Binding this bacterial HTH ArsR-type domain protein means matching a largely helical surface on which arginines and lysines lie among nonpolar side chains. A binder has to cover the greasy parts without stranding nearby charges, which lose water when an interface forms. All structures and outcomes here are computed predictions, and none comes from an experiment.

Target sequence: MGAQLVKDKDSILQRYARVLKVLGNPLRLKIVTALMEKRCRVGKLTDCVNEKLPIISQQIAILRKEGLIEGDRDKNSIKYRIKDRFTKNLIQFVLKELNKENDY

Starting nanobody (VHH): QVQLVESGGGLVQAGGSLRLSCTASGYTGTFDLMAWYRQAPGKERELVAAIDSGGVALYADSVKGRFTISRDNTKNTVSLQMDSLKPEDTAVYYCNAGDFSDNPDIVNSFWGQGTQVTVSS

Backbone model:
């Protein structure tokens, strides 16, 4: 009946709310925006976000467990990319807004 | 009660290899993150390598290309293969394992007692 449609919409909203909760941490948001801009690799994130490697390692593991990013093997290193389309679109919007702030 | 027990440390000449192993007991489930740290006399403890439950690893710059971290989720073990060892790698090596709560800002972690690695020149 209408239960399947309501269930799908409610489940999608719950997923979006979780993504927003995970990204509602300044360090995780900073990491994900850095990955979107491709301005630093994971091995360079300590400099890009001014944090120590153990903390970065922990945040990457959280982002992967939550399904927001994924790692692709590249021989002797791992490249991370944003996995979730909602997250990708959200981060693109965040970056667009940040550029507007810089214009002022 | 969660206990982490390291093994595999010892004395080795420069250029040699060692394999460290750490097994957790008293934990049901899979740790979200397992890691090796080291602390040399008079220095702060530093991360050597970490590996998440999906097998994705991160390394300190000082060990990249020489050390390899791996884990077995079914046995709750983490290992560190250390090749091309240098005297600078001499330290007590500590196993670390943790899980993330439903609140992603809260992390529970556990430490082993450490195993000595000594690299002679």
């Amino acid at each position: 009946m209408g239960a399947q449609l309501v269930k799908d919409k409610d489940s999608i909203l719950q997923r979006y709310a979780r993504v927003l909760k995970v990204l509602g941490n300044p360090l995780r948001l900073k990491i994900v925006t850095a990955l979107m801009e491709k301005r630093c690799r994971v091995g360079k994130l300590t400099d890009c976000v001014n944090e120590k490697l153990p903390i970065i390692s922990q945040q990457i593991a959280i982002l992967r467990k939550e399904g927001l990013i994924e790692g692709d093997r590249d021989k002797n290193s791992i490249k991370y990319r944003i996995k979730d389309r909602f997250t990708k679109n959200l981060i693109q919007f965040v970056l667009k807004e940040l550029n507007k702030e810089n214009d002022y | 009660q969660v206990q982490l027990v390291e093994s595999g440390g010892g004395l080795v000449q420069a250029g040699g290899s060692l394999r460290l192993s750490c097994t957790a007991s008293g934990y049901t489930g899979t740790f979200d993150l397992m890691a090796w740290y080291r602390q040399a006399p008079g220095k702060e403890r530093e991360l050597v390598a970490a590996i998440d439950s999906g097998g994705v690893a991160l390394y300190a710059d000082s060990v990249k290309g020489r050390f390899t971290i791996s884990r077995d989720n079914t046995k709750n073990t983490v290992s560190l293969q250390m090749d091309s060892l240098k005297p600078e790698d001499t330290a007590v090596y500590y196993c670390n394992a943790g899980d993330f709560s439903d609140n992603p800002d809260i992390v529970n972690s556990f430490w082993g007692q450490g195993t000595q690695v000594t690299v002679s020149s």

Numbering is sequential along each chain and follows no antibody scheme. Substitutions are always in the binder, and each round is made from and compared with the best design so far.

## Round 1: D102Y

D102Y, in CDR3, is expected to give a much weaker binder. Asp102 hydrogen-bonds through its backbone to target Arg18, whereas the variant has no reliable pose. Tyrosine could make the same backbone bond, so the added bulk or lost negative charge may be responsible.

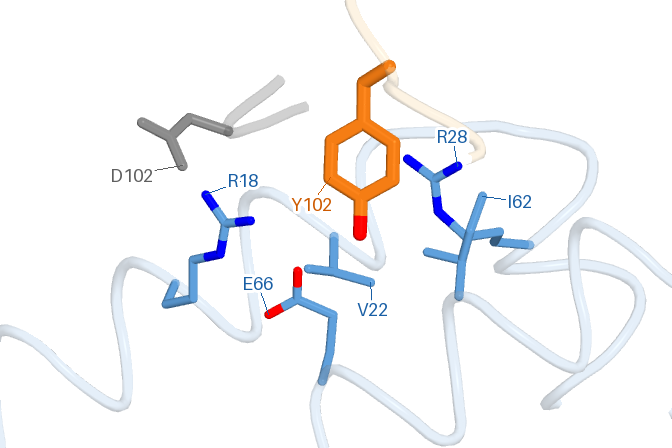
D102Y laid onto the earlier pose near target Arg18, Val22 and Arg28, with the old side chain gray, the new one orange and target residues blue. Only one of the repeated predictions is pictured each time, with dashes for its possible hydrogen bonds; a bond that most other predictions lack is treated as absent in the text.

## Round 2: L33V and P104G

With L33V in CDR1 and P104G in CDR3, the design is far inferior by the score. Leu33 rests against target Gln58 and Pro104 against target Arg28, but the variant cannot be placed with confidence. Both substitutions remove nonpolar surface, and glycine may also loosen the loop; their effects cannot be separated.

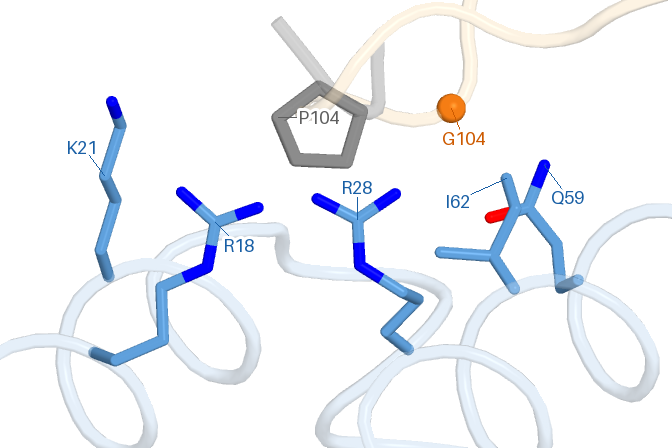
P104G with target Arg18, Lys21, Arg28, Gln59 and Ile62.

## Round 3: D105G

A much weaker binder is expected from D105G in CDR3. Asp105 forms a hydrogen bond to target Asn25 and a salt bridge with target Arg28. Glycine has no side chain for either, which plausibly explains why no convincing pose emerges.

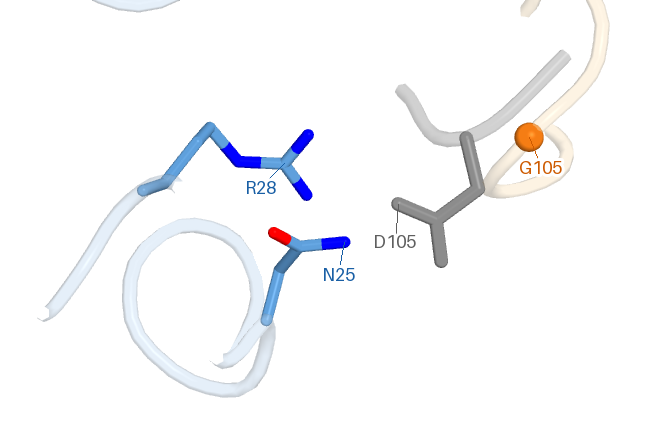
D105G overlaid on the earlier pose, beside target Asn25 and Arg28.

## Round 4: F100I

F100I, in CDR3, is superior by the score and is carried forward. Like the phenylalanine, Ile100 lies against target Ala61 and Ile62, but it adds packing and a backbone hydrogen bond with target Lys65. The smaller, branched side chain may let the loop settle closer to the helix.

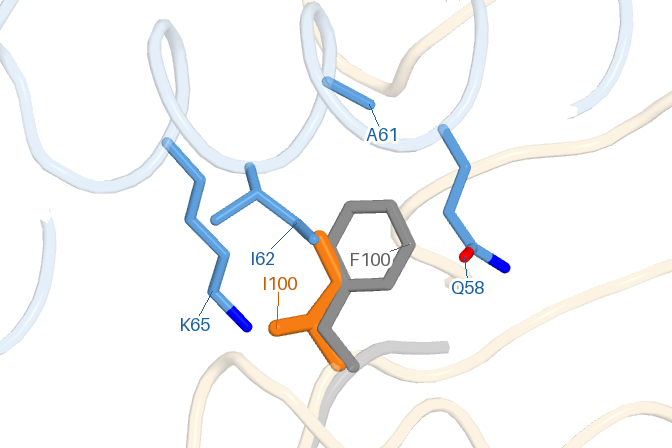
F100I with target Gln58, Ala61, Ile62 and Lys65.

## Round 5: V56Y and I100D

Combining V56Y in CDR2 with I100D is expected to make a far weaker binder. Val56 sits against target Arg64, Ile78 and Tyr80, and Ile100 covers target Ala61 and Ile62; the variant's placement is uncertain. Tyrosine may crowd the first patch, or aspartate may bury a charge in the second.

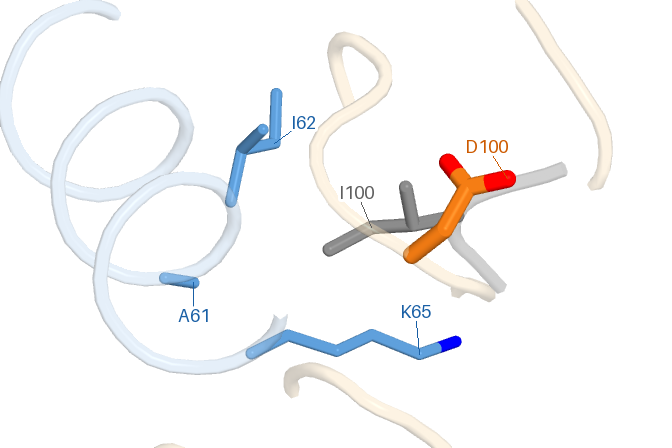
I100D superimposed on the earlier pose, near target Ala61, Ile62 and Lys65.

## Round 6: A50G and D105E

A50G in CDR2 together with D105E proves greatly inferior by the score. Ala50 only grazes target Ser57, while Asp105 engages target Asn25 and Arg28, and the variant yields no dependable pose. Glutamate keeps the charge but may overshoot those partners, although the glycine could also contribute.

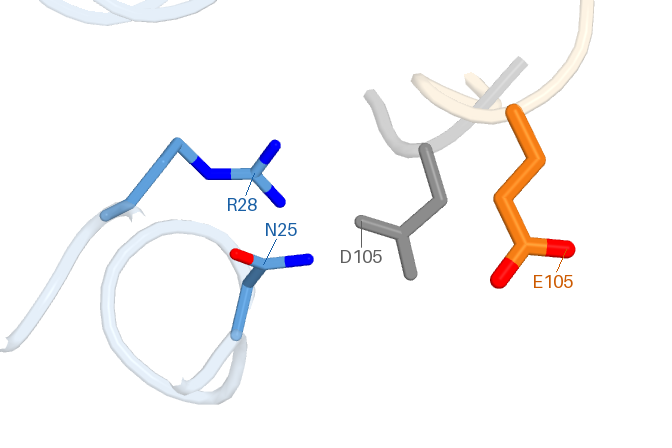
D105E beside target Asn25 and Arg28.

## Round 7: L33F

The L33F variant is expected to be a weaker binder. In the best design so far, Leu33 fits against target Ala61, whereas phenylalanine only brushes Gln58 and Ala61 of the target. The larger side chain makes less contact, suggesting that a flat ring fits this spot poorly.

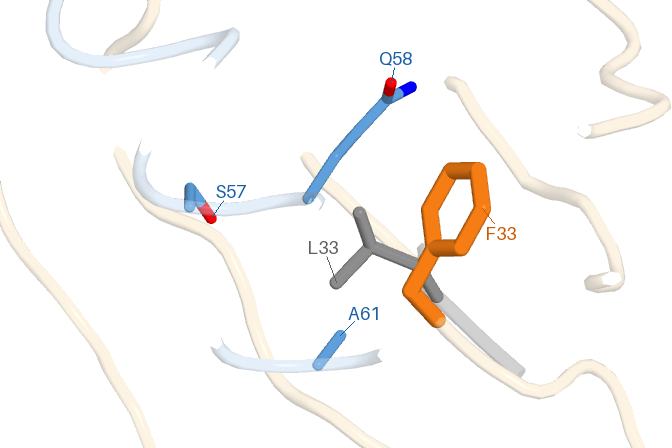
L33F with target Ser57, Gln58 and Ala61.

## Round 8: V107N

By the score, V107N in CDR3 is far inferior. Val107 leans on target Gln58, and with asparagine the complex has no trustworthy pose. Although glutamine can form hydrogen bonds, this contact seems to depend on valine's nonpolar, branched shape.

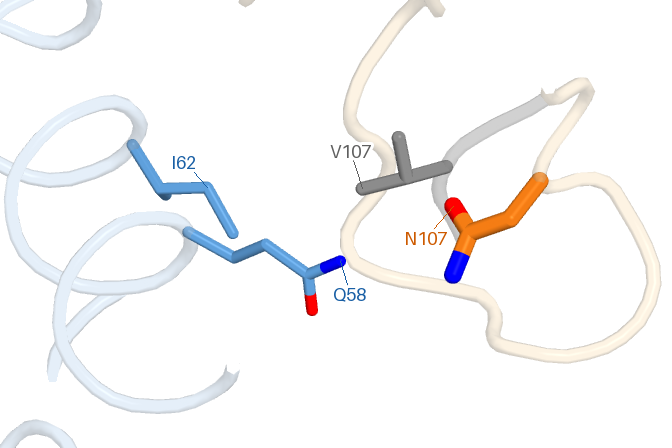
V107N near target Gln58 and Ile62.

## Round 9: G54W

G54W, in CDR2, is expected to produce a much weaker binder. Gly54 makes only glancing contact with target Arg64, while tryptophan presses against target Arg64 and Lys65. The added contact does not explain the result; the loop may need glycine's backbone freedom.

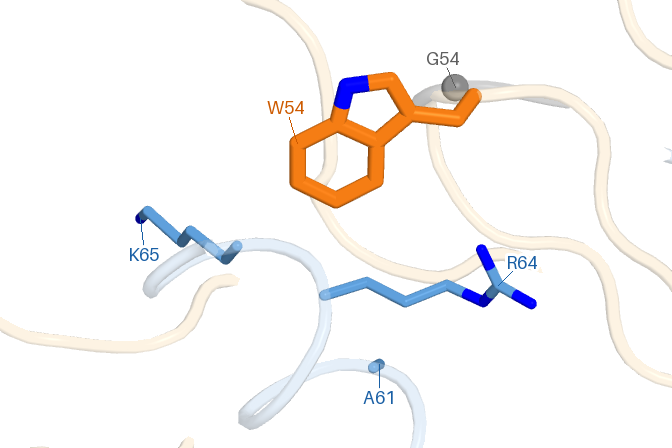
G54W with target Ala61, Arg64 and Lys65.

## Round 10: D105S

D105S leaves the design far inferior by the score. Asp105's bonds to target Asn25 and Arg28 give way to an unresolved pose. Serine can hydrogen-bond but is shorter and uncharged, so polarity alone appears insufficient here.

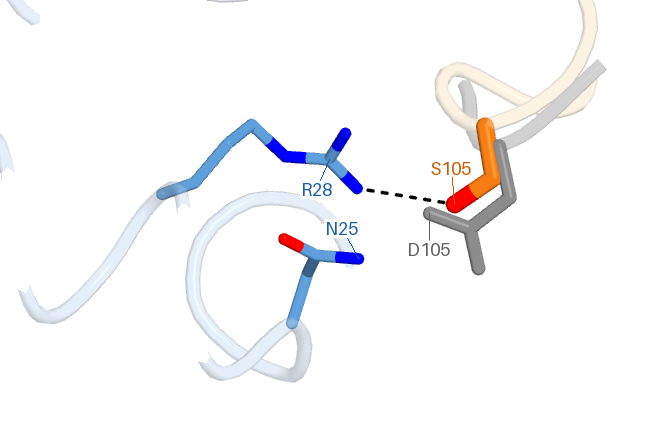
D105S beside target Asn25 and Arg28.

## Round 11: V56M and G98T

V56M with G98T in CDR3 is expected to give a stronger binder, and both are kept. Met56 retains valine's contacts with target Arg64 and Ile78 and reaches target Gly71 in place of Tyr80. Thr98 lightly touches target Gln58, where glycine had no consistent contact. Methionine's reach or a stiffer CDR3 could account for the gain.

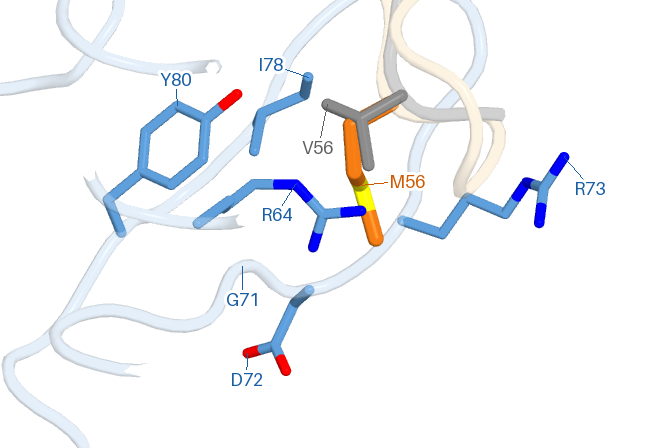
V56M with target Arg64, Gly71, Ile78 and Tyr80.

## Round 12: M56I

M56I is about level by the score, so methionine stays. Isoleucine keeps the contacts with target Arg64 and Ile78 and trades target Gly71 for Tyr80. This patch appears to accept either aliphatic shape, and reaching Gly71 seems unnecessary.

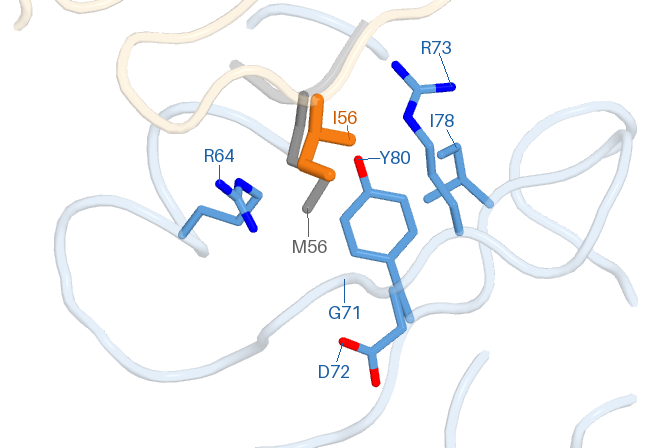
M56I with target Arg64, Gly71, Ile78 and Tyr80.

## Round 13: L58S and D99R

The pair L58S in CDR2 and D99R in CDR3 is superior by the score and joins the best design so far. Ser58 hydrogen-bonds to target Ser57, which leucine merely rested against, so a small hydroxyl may suit this polar partner. Neither residue at binder position 99 makes lasting target contact, and Ile100 loses its packing against target Lys65. The new bond is the visible gain, but an indirect effect of Arg99 remains possible.

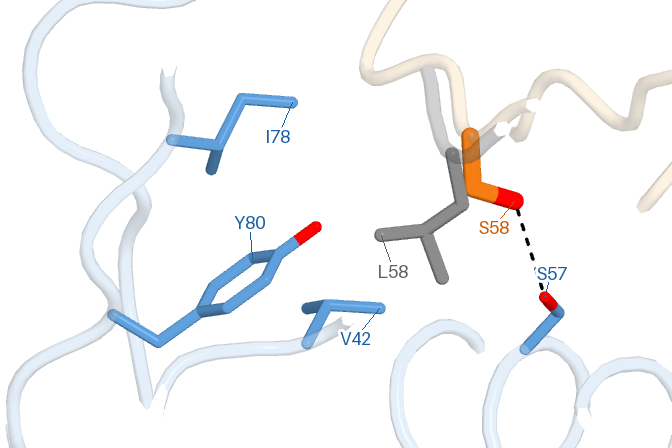
L58S with target Val42, Ser57, Ile78 and Tyr80.

## Round 14: Y59N and P104Y

A weaker binder is expected when Y59N in CDR2 accompanies P104Y. Binder position 59 skims target Leu53 either way. Tyr104 keeps proline's contacts with target Val22 and Arg28, adds Ile62 and Glu66, and hydrogen-bonds to the latter.

Elsewhere, binder Leu33 and Asp52 gain contact with target Ser57 and Ala61, respectively. However, binder Asp32 stops packing against target Lys65, and Ile100 loses both its Ala61 contact and its backbone bond to Lys65. The ring may shift the binder at a net cost, though Y59N cannot be excluded.

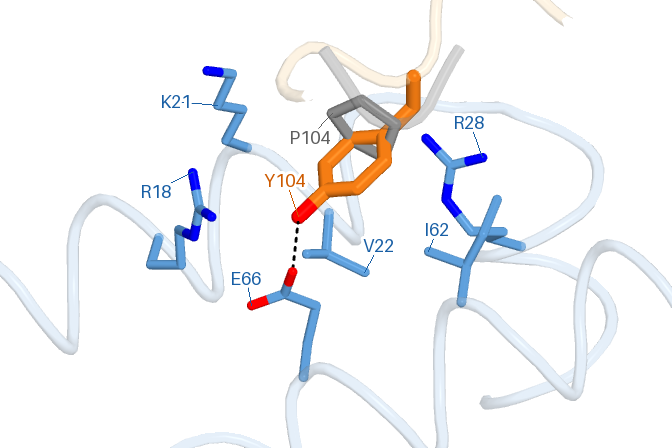
P104Y with target Val22, Arg28, Ile62 and Glu66.

## Round 15: I100E

I100E is inferior by the score, and by a wide margin. Glutamate still touches target Ile62 and gains a salt bridge with target Arg18, but it gives up isoleucine's Ala61 contact and backbone bond to Lys65. It also lies near the negatively charged target Glu66. Repulsion and lost nonpolar cover probably outweigh the bridge and the contacts gained elsewhere, including a hydrogen bond from binder Thr98 to target Gln58.

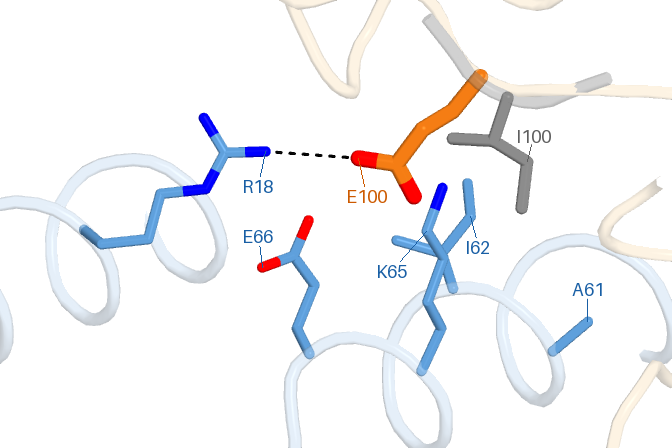
I100E with target Arg18, Ala61, Ile62, Lys65 and Glu66.

## Round 16: L33I and D105T

Together, L33I and D105T are expected to yield a far weaker binder. Leu33 contacts target Gln58 and Ala61, and Asp105 binds target Asn25 and Arg28, but no credible pose is found for the variant. Given rounds 3 and 10, losing the aspartate may suffice, leaving the effect of isoleucine unknown.

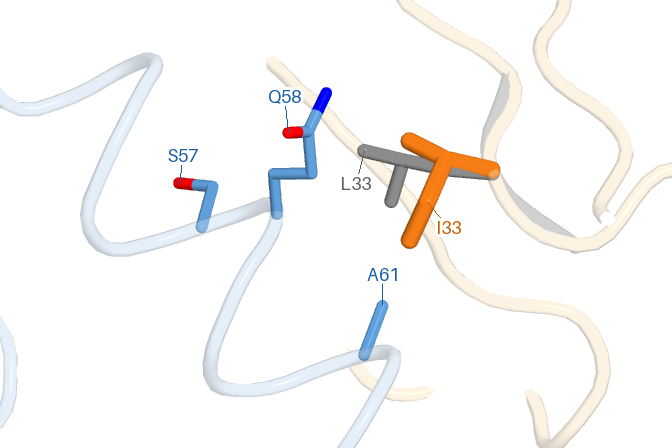
L33I laid onto the earlier pose, near target Ser57, Gln58 and Ala61.

## Round 17: D32R and T98I

D32R in CDR1 plus T98I comes out far inferior by the score. Asp32 lies against target Lys65 in a salt bridge, Thr98 just reaches target Gln58, and the variant has no well-defined pose. Arginine would turn that attraction into repulsion, a plausible cause, though it is not tested alone.

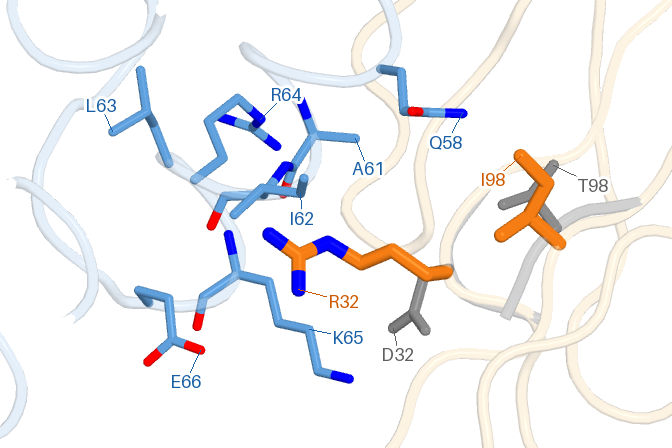
D32R and T98I overlaid on the earlier pose, along target residues Gln58 and Ala61 to Glu66.

## Round 18: M56V and P104V

With M56V and P104V, the design is expected to be a weaker binder. Val56 keeps target Arg64, Ile78 and Tyr80, all of which methionine now touches, but loses Gly71. Val104 keeps proline's contact with target Val22 and exchanges Arg28 for Ile62 and Glu66. Either substitution could carry the cost.

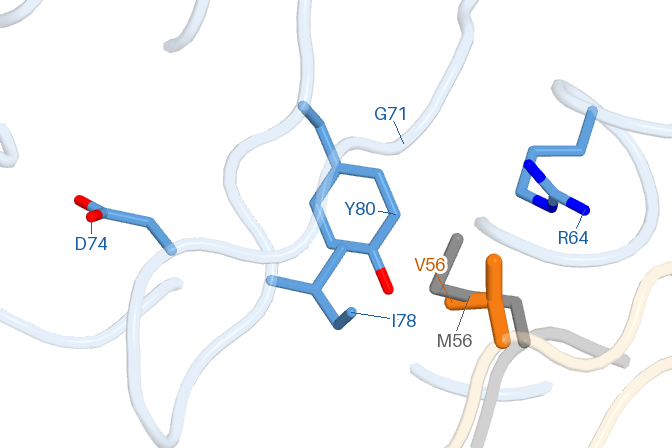
M56V with target Arg64, Gly71, Ile78 and Tyr80.

## Round 19: P104I

P104I alone is inferior by the score. Isoleucine retains target Val22 but swaps target Arg28 for Lys21. Binder Asn103 gains a hydrogen bond to Lys21 and binder Asp52 a contact with target Ala61, while Ile100 loses Ala61 and Asp105 loses its bond to target Asn25. Proline's rigid ring probably helps hold CDR3 in position, which would fit every replacement tried here.

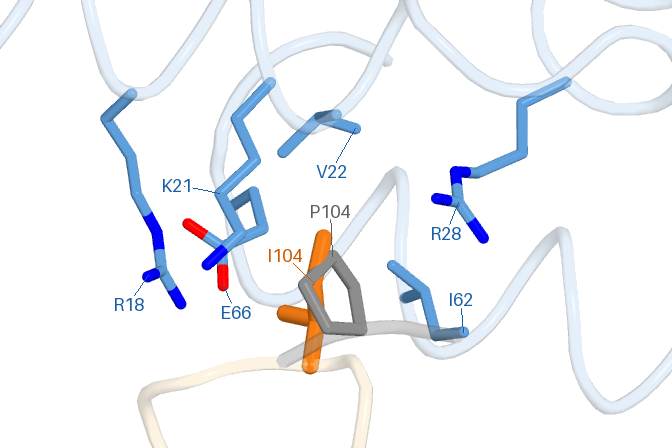
P104I with target Lys21, Val22, Arg28 and Ile62.

## The resulting design

The best design overall comes from round 13 and carries V56M, L58S, G98T, D99R and F100I. It is expected to be a much stronger binder than the starting nanobody, although its predicted interface is only moderately confident.

Final sequence: QVQLVESGGGLVQAGGSLRLSCTASGYTGTFDLMAWYRQAPGKERELVAAIDSGGMASYADSVKGRFTISRDNTKNTVSLQMDSLKPEDTAVYYCNATRISDNPDIVNSFWGQGTQVTVSS

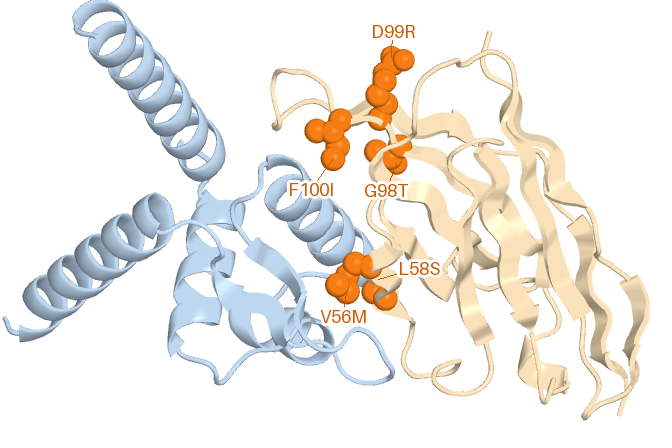
The whole final complex, with the target pale blue, the binder pale orange and side chains that differ from the start as orange spheres.

The predictions favor a binder that meets the target's basic residues with well-placed aspartates. The clearest case is Asp105, against target Asn25 and Arg28. Asp102 is also preferred to tyrosine near target Arg18. Asp32 and Asp52 pair with target Lys65 and Arg64, respectively, though neither is varied alone.

Between these charges, the predictions favor aliphatic side chains of moderate size: Ile100 on target Ala61 and Ile62, Leu33 on target Gln58 and Ala61, Val107 on Gln58, and methionine or isoleucine at binder position 56 beside target Arg64, Ile78 and Tyr80. Pro104 suits target Val22 and Arg28, and framework Leu47, never varied, covers target Leu53 and Pro54. Ser58 offers a hydroxyl to target Ser57, but its benefit is seen only alongside Arg99.

The changes to avoid, on these predictions, are replacing Asp105 or Pro104, placing an acid at binder position 100 or asparagine at 107, and introducing aromatic rings at 33, 54 or 102. Extra contacts are a poor guide on this surface, where several variants gain them and are still expected to be weaker binders.